Scientist: The target is a type II toxin-antitoxin system HicB family antitoxin from Peptoniphilus: MKLLIREGVVGSLKFSTVDKVFYGKIQGVKGVFSYHGETENEAIEAFRTSVSDYKDYCLSRQIKPMDIAVLNV

The starting nanobody, numbered sequentially along its chain, is: QVQLVETGGGLVQPGGSLRLSCTASGFSFVIFRVTWYRQAPGKQRELVAVINYSSSKINYTDSVRGRFTISRDNTKNMVYLQMNSLKPEDTAVYYCNVNNGRSWGQGTQVTVSS

Backbone model:
């Protein structure tokens, strides 16, 4: 399993042998922000779109989005 | 997984209008980015319109721009496609799906014929 990071947001990346797709979801957030692709690059692009959707949702609900760069004290 | 349900299809004459609706079957899921697709018999499924959660990013395929309007009501967890000035080439089964959704609903048939 790989981890993807974009703009402080972390997502998983796996391959399904049953569905023959790469897939994942944004980690550590409320709600389901999933993505997939037939190639690894397609799934990574879908992850980037999901990060945009997650942040759009956060802004609309006045929720501070996850930022892994600011989690440590 | 979220599966969306499409309604509002029907038979109309050229130049007519229809409004399609899209809602989630799961009550715990927020619908984020939603895309309308259509598939005519023997054709590949094609993108029609897309909307993000806040409605700040909306886009259309060129063949429907100016005739179709995508919108949403987040308090009802609903997304709509208003289709005006319908043409025979708009005849298809219409589907809505979430960003990279892996499940498709039954769709709703739109038929435009004289």
């Amino acid at each position: 399993m790989k981890l993807l990071i974009r703009e402080g947001v972390v997502g998983s990346l796996k391959f399904s042998t049953v569905d023959k797709v790469f897939y994942g979801k944004i980690q550590g957030v409320k709600g389901v922000f999933s993505y997939h692709g037939e190639t690894e690059n397609e799934a990574i692009e879908a992850f980037r779109t999901s990060v945009s959707d997650y942040k759009d949702y956060c802004l609309s609900r006045q929720i501070k989005p996850m930022d892994i760069a600011v989690l440590n004290v | 997984q979220v599966q969306l349900v499409e309604t509002g299809g029907g038979l109309v004459q050229p130049g007519g209008s229809l409004r399609l609706s899209c809602t989630a079957s799961g009550f715990s899921f927020v619908i984020f980015r939603v895309t309308w697709y259509r598939q005519a018999p023997g054709k590949q499924r094609e993108l029609v319109a897309v909307i993000n959660y806040s409605s700040s990013k909306i886009n259309y395929t060129d063949s429907v721009r100016g005739r179709f309007t995508i919108s949403r009501d987040n308090t009802k967890n609903m997304v709509y496609l208003q289709m005006n000035s319908l043409k025979p080439e708009d005849t298809a089964v219409y589907y809505c799906n979430v960003n990279n959704g892996r499940s498709w609903g039954q769709g709703t048939q739109v038929t435009v014929s004289s």

All structures and changes in binding here are predictions, not measurements.

What does p.Val30Ile/p.Arg33Ser/p.Asn100Ser do to the binder?

Colleague: In CDR1, Val30 rests against target Tyr57, while Arg33 lies on target Thr49 and forms a salt bridge with target Asp53. In CDR3, Asn100 grazes the target's Ser34, Tyr35 and His36. The design is expected to reduce affinity. It has no reliable pose, so losing the salt bridge is only a plausible cause.

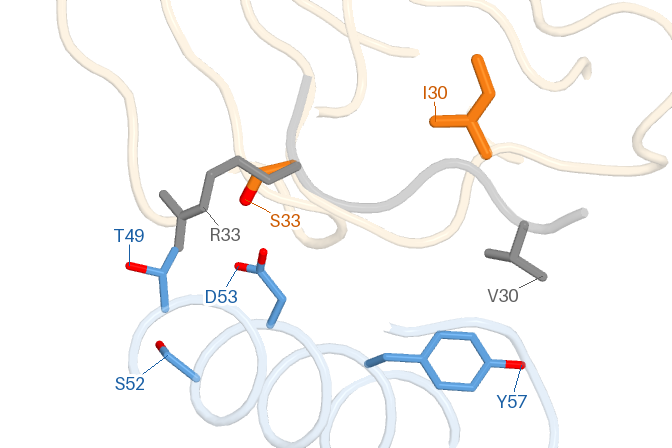
Binder p.Arg33Ser/p.Val30Ile is overlaid on the parent's pose near target Thr49, Asp53 and Tyr57, with old side chains gray, new ones orange and target residues blue. Dashes in these pictures mark polar contacts in a single prediction; the text goes by what most predictions agree on, which may be fewer bonds.

Scientist: Returning to the starting sequence, what about p.Tyr53Lys?

Colleague: Tyr53, in CDR2, packs against the target helix at Tyr57 and Ser60, and its backbone hydrogen-bonds to target Asp56. Reduced affinity is expected. The binder cannot be placed confidently, but a flexible, charged lysine probably replaces a broad ring poorly.

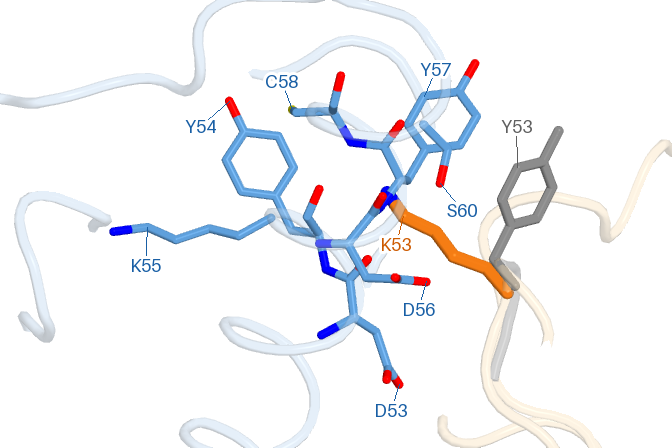
Binder p.Tyr53Lys is overlaid on the parent's pose beside target Asp56, Tyr57 and Ser60.

Scientist: And p.Tyr53His/p.Asn100Arg/p.Arg102His?

Colleague: Besides that tyrosine and the lightly engaged Asn100, this changes CDR3's Arg102, which pairs with target Asp19 and leans on target His36. The combination is expected to reduce affinity. No dependable pose emerges; disturbing either the helix packing or the charge pair could be responsible.

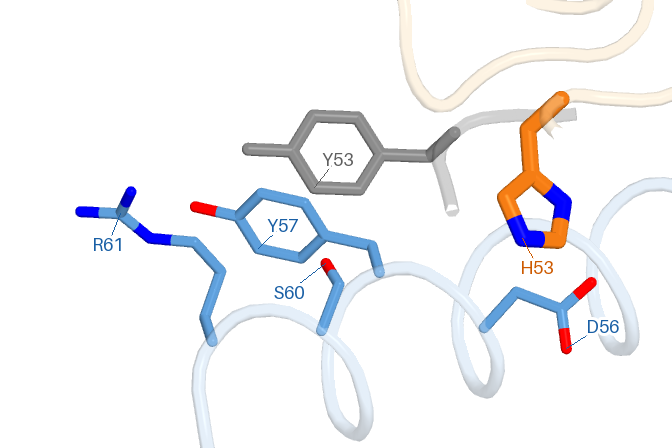
Binder p.Tyr53His is shown with target Asp56, Tyr57, Ser60 and Arg61.

Scientist: What happens with p.Phe29Glu?

Colleague: Phe29, in CDR1, sits against target Val32. This substitution is expected to enhance affinity, and the design becomes the parent. Glu29 has no consistent contact, so the benefit may be indirect. Binder Asn100 gains hydrogen bonds to the backbone and side chain of target His36, although binder Arg102 loses its salt bridge.

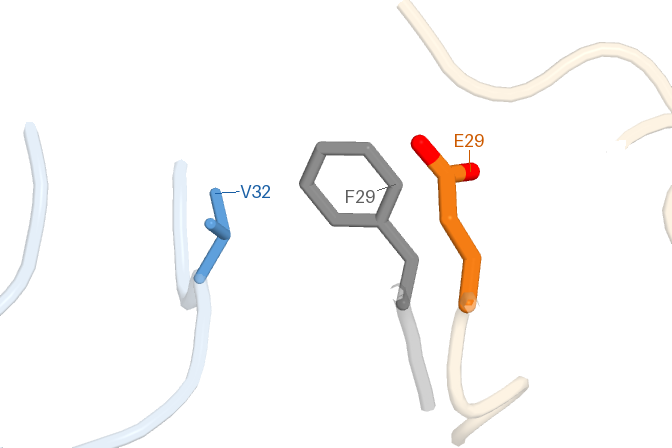
Binder p.Phe29Glu is shown beside target Val32.

Scientist: On that parent, how does p.Lys57Asn/p.Asn100Gln/p.Gly101Thr fare?

Colleague: Lys57, in CDR2, just reaches target Ser52. Asn100 lies against target Tyr35 and bonds to target His36, and Gly101 has no regular partner. Enhanced affinity is expected, so all three substitutions carry forward.

Gln100 keeps a backbone bond to target His36 and reaches the target helix, packing against Ala46 and Thr49 and hydrogen-bonding to Ser50 and the Ala46 backbone. Its extra methylene may let it span strand and helix, though its share is not isolated. Asn57 sits free and Thr101 brushes target His36. Binder Asn52 also settles against target Asp56, and binder Arg102 regains its salt bridge.

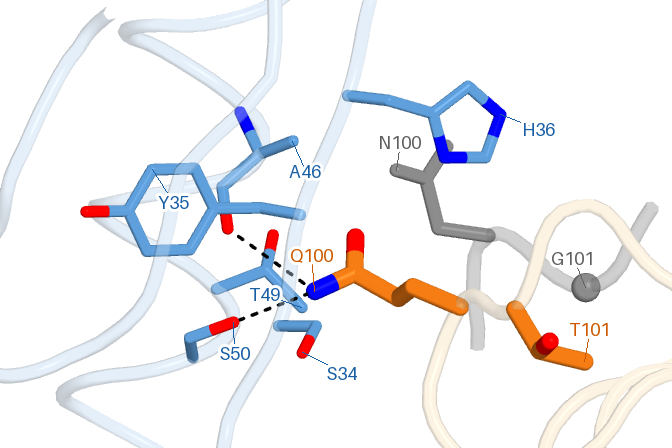
Binder p.Asn100Gln/p.Gly101Thr is shown with target His36, Ala46, Thr49 and Ser50.

Scientist: What about p.Tyr53His alone?

Colleague: The parent's tyrosine still covers target Tyr57 and Ser60. Histidine is expected to reduce affinity sharply. It keeps the backbone bond to target Asp56 and hydrogen-bonds to target Ser60, but the packing disappears, suggesting that a polar bond cannot replace the larger ring's surface. Elsewhere, binder Glu29 meets target Val32, and binder Gln100 stops packing against target Ala46.

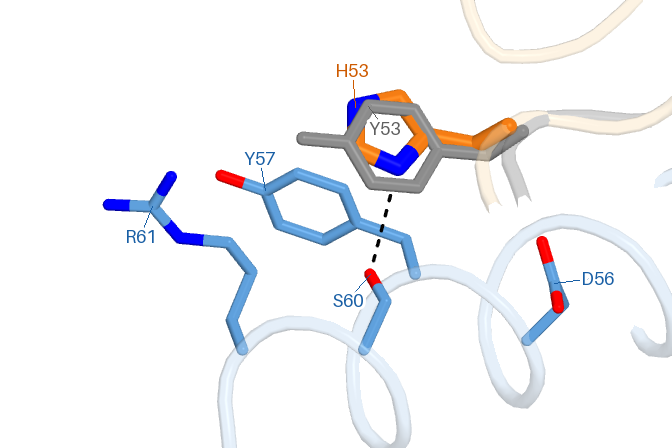
Binder p.Tyr53His appears among target Asp56, Tyr57, Ser60 and Arg61.

Scientist: How does p.Glu29Arg/p.Asn52Leu/p.Asn99Arg compare with the parent?

Colleague: Glu29 skims target Val32, and Asn99, in CDR3, skims target Ser34. Asn52, in CDR2, touches and hydrogen-bonds to target Asp56. A large reduction in affinity is expected. The pose is uncertain, but leucine cannot donate a hydrogen bond to that carboxylate, which may contribute.

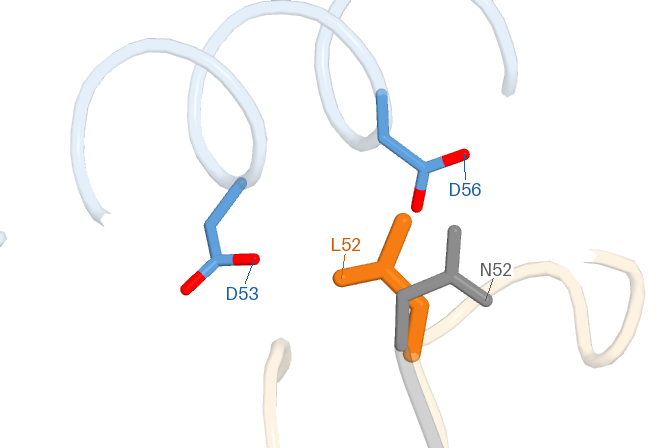
Binder p.Asn52Leu is superimposed on the parent's pose near target Asp53 and Asp56.

Scientist: And p.Phe32Ala/p.Arg33Glu/p.Thr101Lys?

Colleague: Phe32, in CDR1, lies against target Phe33 and Tyr57, Arg33 pairs with target Asp53, and Thr101 brushes target His36. This design is expected to reduce affinity greatly and has no trustworthy pose. Putting glutamate opposite aspartate likely turns attraction into repulsion, though the other substitutions cannot be judged separately.

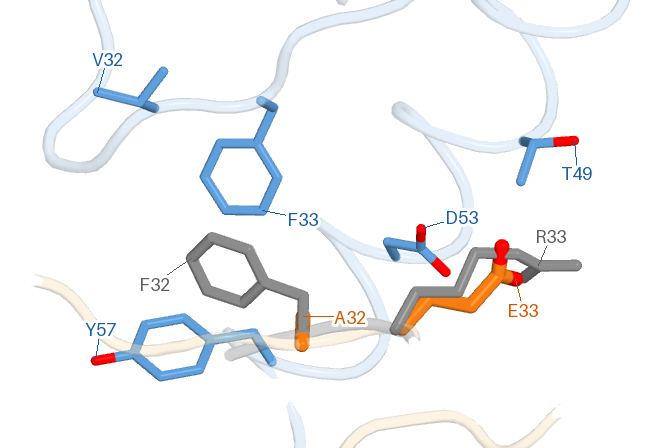
Binder p.Arg33Glu/p.Phe32Ala is laid over the parent's pose with target Phe33, Thr49, Asp53 and Tyr57.

Scientist: What does p.Glu29Asp/p.Gln100Gly/p.Thr101Gly do?

Colleague: Glu29 and Thr101 make only glancing contacts, whereas Gln100 links target His36 to the helix. Affinity is expected to be much reduced. No pose is convincing. Glycine removes the glutamine's reach, and adjacent glycines may also make CDR3 too flexible.

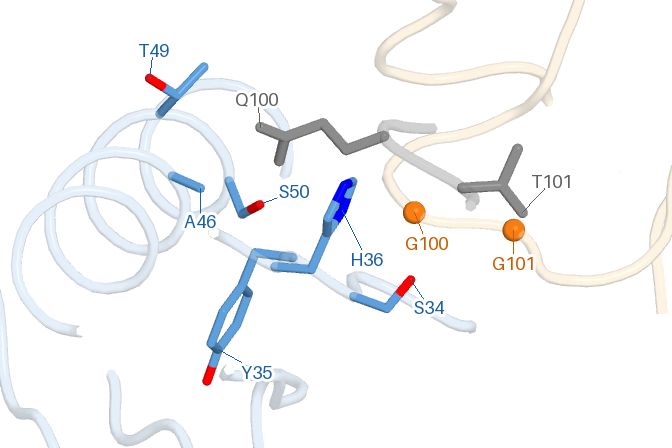
Binder p.Gln100Gly/p.Thr101Gly is shown with target His36, Ala46, Thr49 and Ser50.

Scientist: What about p.Ser28Thr/p.Asn57Lys/p.Gln100Gly?

Colleague: Neither Ser28, in CDR1, nor Asn57 has a stable partner, while Gln100 engages target His36, Ala46, Thr49 and Ser50. These substitutions are expected to reduce affinity. Thr28 stays free, Lys57 grazes target Ser52, and Gly100 only skims target Ser34 and His36. The missing glutamine contacts seem the likeliest cost.

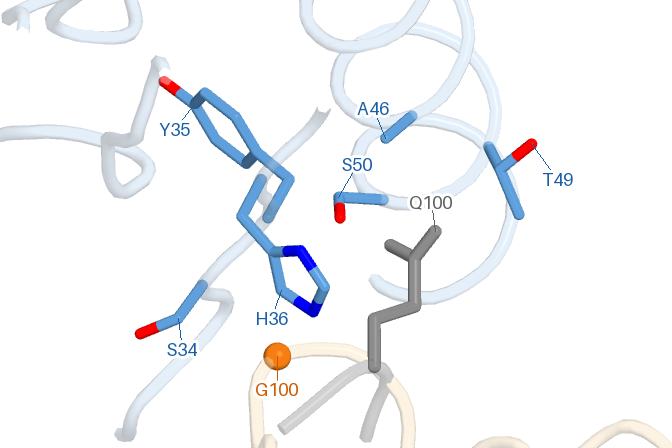
Binder p.Gln100Gly appears with target Ser34, His36, Ala46, Thr49 and Ser50.

Scientist: How about p.Asn52Ser/p.Ser56Arg/p.Asn99Phe?

Colleague: Binder Asn52 and Ser56, both in CDR2, hydrogen-bond to target Asp56, and binder Asn99 lightly touches target Ser34. The expectation is strongly reduced affinity. Without a reliable pose the cause is open: the bonds around the aspartate may be disrupted, or the bulkier residues may not fit.

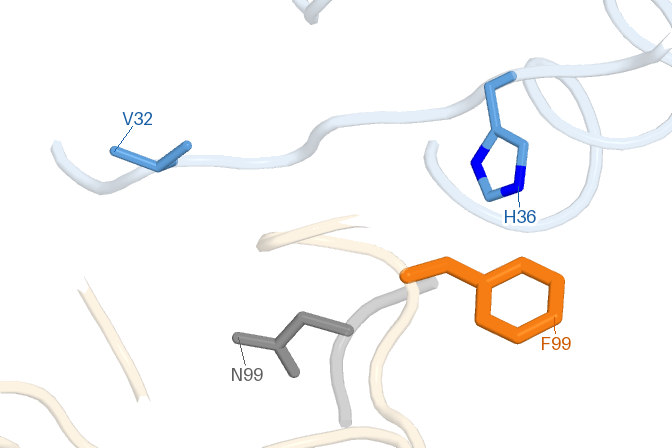
Binder p.Asn99Phe is overlaid on the parent's pose near target Val32 and His36.

Scientist: And p.Glu29His/p.Val30Ile/p.Asn52Phe?

Colleague: Glu29 grazes target Val32, Val30 rests on target Tyr57, and Asn52 bonds to target Asp56. Together the substitutions are expected to reduce affinity substantially. The binder's placement is unresolved, but a large nonpolar ring at position 52 would plausibly crowd the aspartate while depriving it of a donor.

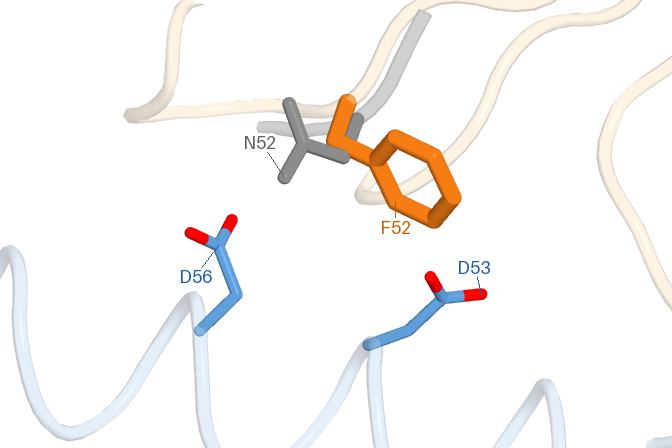
Binder p.Asn52Phe is superimposed on the parent's pose beside target Asp53 and Asp56.

Scientist: What happens with p.Phe32Ala/p.Ser55Gly/p.Asn57Lys?

Colleague: Phe32 packs against target Phe33 and Tyr57, while CDR2's Ser55 and Asn57 have no lasting contacts. This design is expected to enhance affinity greatly and becomes the parent.

Ala32 still touches target Phe33, Gly55 stays free, and the restored Lys57 hydrogen-bonds to target Ser52. Binder Val30 now also reaches target Gly31 and Phe33, and binder Tyr53 reaches target Arg61, though binder Gln100 loses its bond to target Ser50. A smaller residue at 32 may let the loops settle closer, but no substitution can take sole credit. Alanine's earlier appearance alongside p.Arg33Glu shows how little a combined loss says about each member.

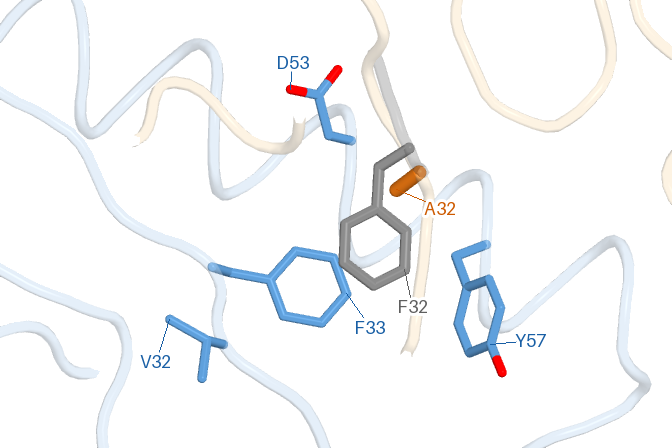
Binder p.Phe32Ala is shown with target Val32, Phe33, Asp53 and Tyr57.

Scientist: From there, what does p.Gln100Ser do?

Colleague: Gln100 bonds to target His36 and the backbone of target Ala46, and lies against target Thr49. Serine is expected to reduce affinity markedly. It merely brushes the target strand from Ser34 to His36. Since this substitution stands alone, it suggests that polarity is insufficient without the length to reach the helix.

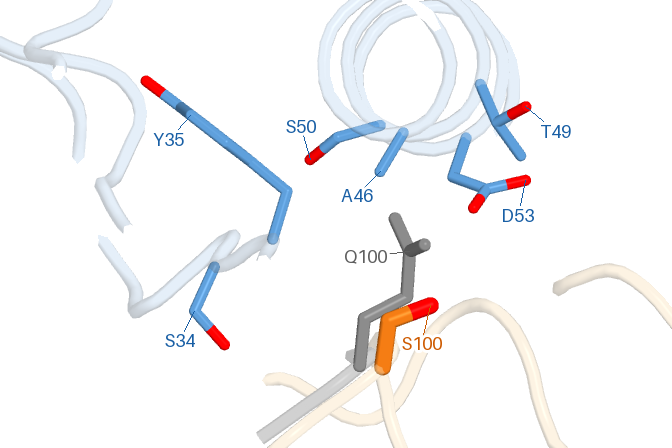
Binder p.Gln100Ser is shown with target Ser34, Tyr35, Ala46 and Thr49.

Scientist: And p.Asn99Trp/p.Gln100Val/p.Arg102Ile?

Colleague: In this parent, Asn99 hydrogen-bonds to the backbone of target Val32 and pairs backbone to backbone with target Ser34. Gln100 spans strand and helix. Arg102 forms its salt bridge with target Asp19 and lies across target Val21, Tyr23 and His36. Greatly reduced affinity is expected.

Trp99 meets target Tyr35, Val100 meets target Val32 and Ser34, and both bond to that serine through their backbones. Ile102 touches target Asp19, Val21 and His36 without a charge to offer, and binder Val30 leaves target Phe33. Nonpolar packing apparently cannot repay the lost polar network.

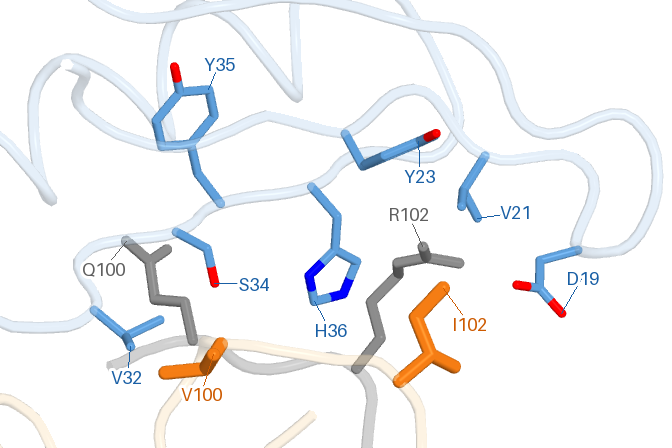
Binder p.Gln100Val/p.Arg102Ile appears with target Asp19, Val21, Val32, Ser34 and His36.

Scientist: How does p.Val30Asp/p.Ala32Pro/p.Tyr53Trp fare?

Colleague: Val30 nestles against target Gly31, Phe33 and Tyr57, Ala32 touches target Phe33, and Tyr53 covers target Tyr57, Ser60 and Arg61. The design is expected to reduce affinity steeply.

Asp30 gains a salt bridge with target Arg61 and a hydrogen bond to target Tyr57, but leaves target Gly31 and Phe33. Pro32 contacts target Val32 and Phe33, and Trp53 loses target Ser60. Binder Arg33 also leaves target Thr49, and binder Asn99 loses its bonds to the target backbone. The new salt bridge may therefore come with a poorer overall fit.

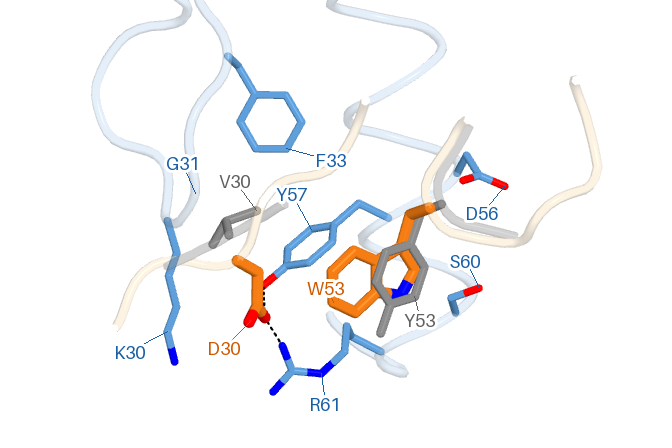
Binder p.Tyr53Trp/p.Val30Asp is shown with target Gly31, Phe33, Tyr57, Ser60 and Arg61.

Scientist: What about p.Asn52Ser/p.Gln100Ser/p.Arg102Gly?

Colleague: Asn52 rests on target Asp56, Gln100 reaches target Ala46 and Thr49, and Arg102 pairs with target Asp19. A large reduction in affinity is expected, with no dependable pose. Serine at 100 is already costly alone, and removing the arginine side chain probably adds to the loss.

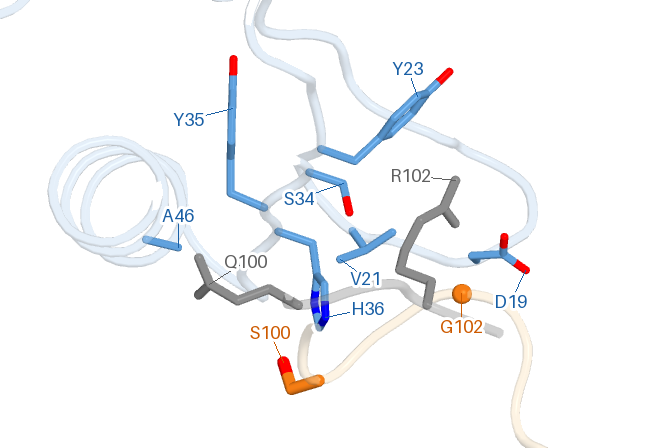
Binder p.Gln100Ser/p.Arg102Gly is laid over the parent's pose with target Asp19, Val21, Tyr23, His36 and Ala46.

Scientist: And p.Tyr53Val?

Colleague: Tyr53 lies along target Tyr57, Ser60 and Arg61, with its backbone bonded to target Asp56. Valine is expected to reduce affinity severely. The pose is uncertain, but a short, branched side chain probably cannot cover that stretch of helix.

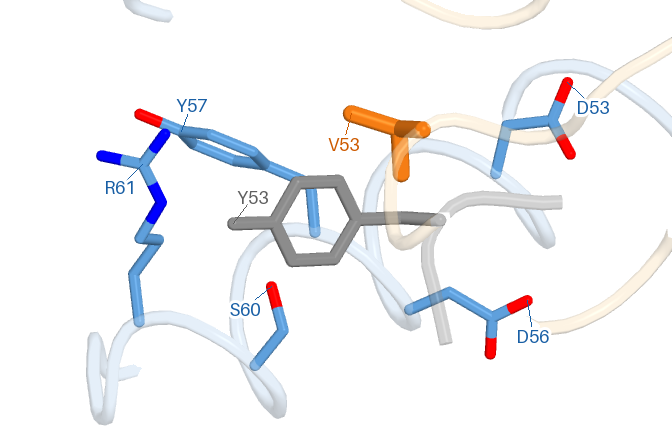
Binder p.Tyr53Val is shown beside target Asp56, Tyr57, Ser60 and Arg61.

Scientist: Which design is best overall?

Colleague: The one carrying p.Phe29Glu/p.Phe32Ala/p.Ser55Gly/p.Asn100Gln/p.Gly101Thr, with position 57 back at its original lysine. Its interface is confidently predicted, and its affinity is expected to be greatly enhanced over the start. Its sequence is: QVQLVETGGGLVQPGGSLRLSCTASGFSEVIARVTWYRQAPGKQRELVAVINYSGSKINYTDSVRGRFTISRDNTKNMVYLQMNSLKPEDTAVYYCNVNQTRSWGQGTQVTVSS

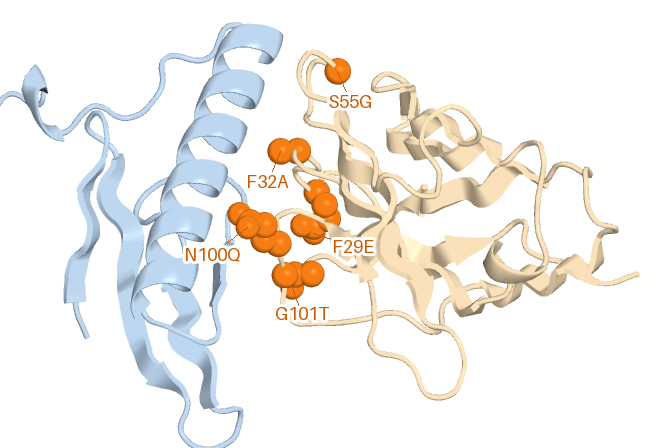
The final complex shows the target in pale blue and the binder in pale orange, with side chains that differ from the start as orange spheres.

Scientist: So what does this target want from a binder?

Colleague: The predictions favor holding its helix and neighboring strands together. The clearest evidence, from single substitutions, supports tyrosine at binder position 53 to cover the helix and glutamine at 100 to reach it from the strand. Glutamate is also preferred to phenylalanine at 29, though direct contacts do not explain why.

Combined substitutions suggest the rest. They favor arginines at binder positions 33 and 102, facing target Asp53 and Asp19, and compact nonpolar residues at 30 and 32 against target Phe33. The best model also keeps small polar binder residues, Asn52 and Ser54, around target Asp56, with binder Asn99 bonded along the target strand and binder Lys57 to target Ser52.

The predictions disfavor smaller side chains at binder positions 53 and 100. More tentatively, they argue against an acid at 33, nonpolar bulk at 52, and trading CDR3's hydrogen bonds and salt bridge for hydrophobic contact.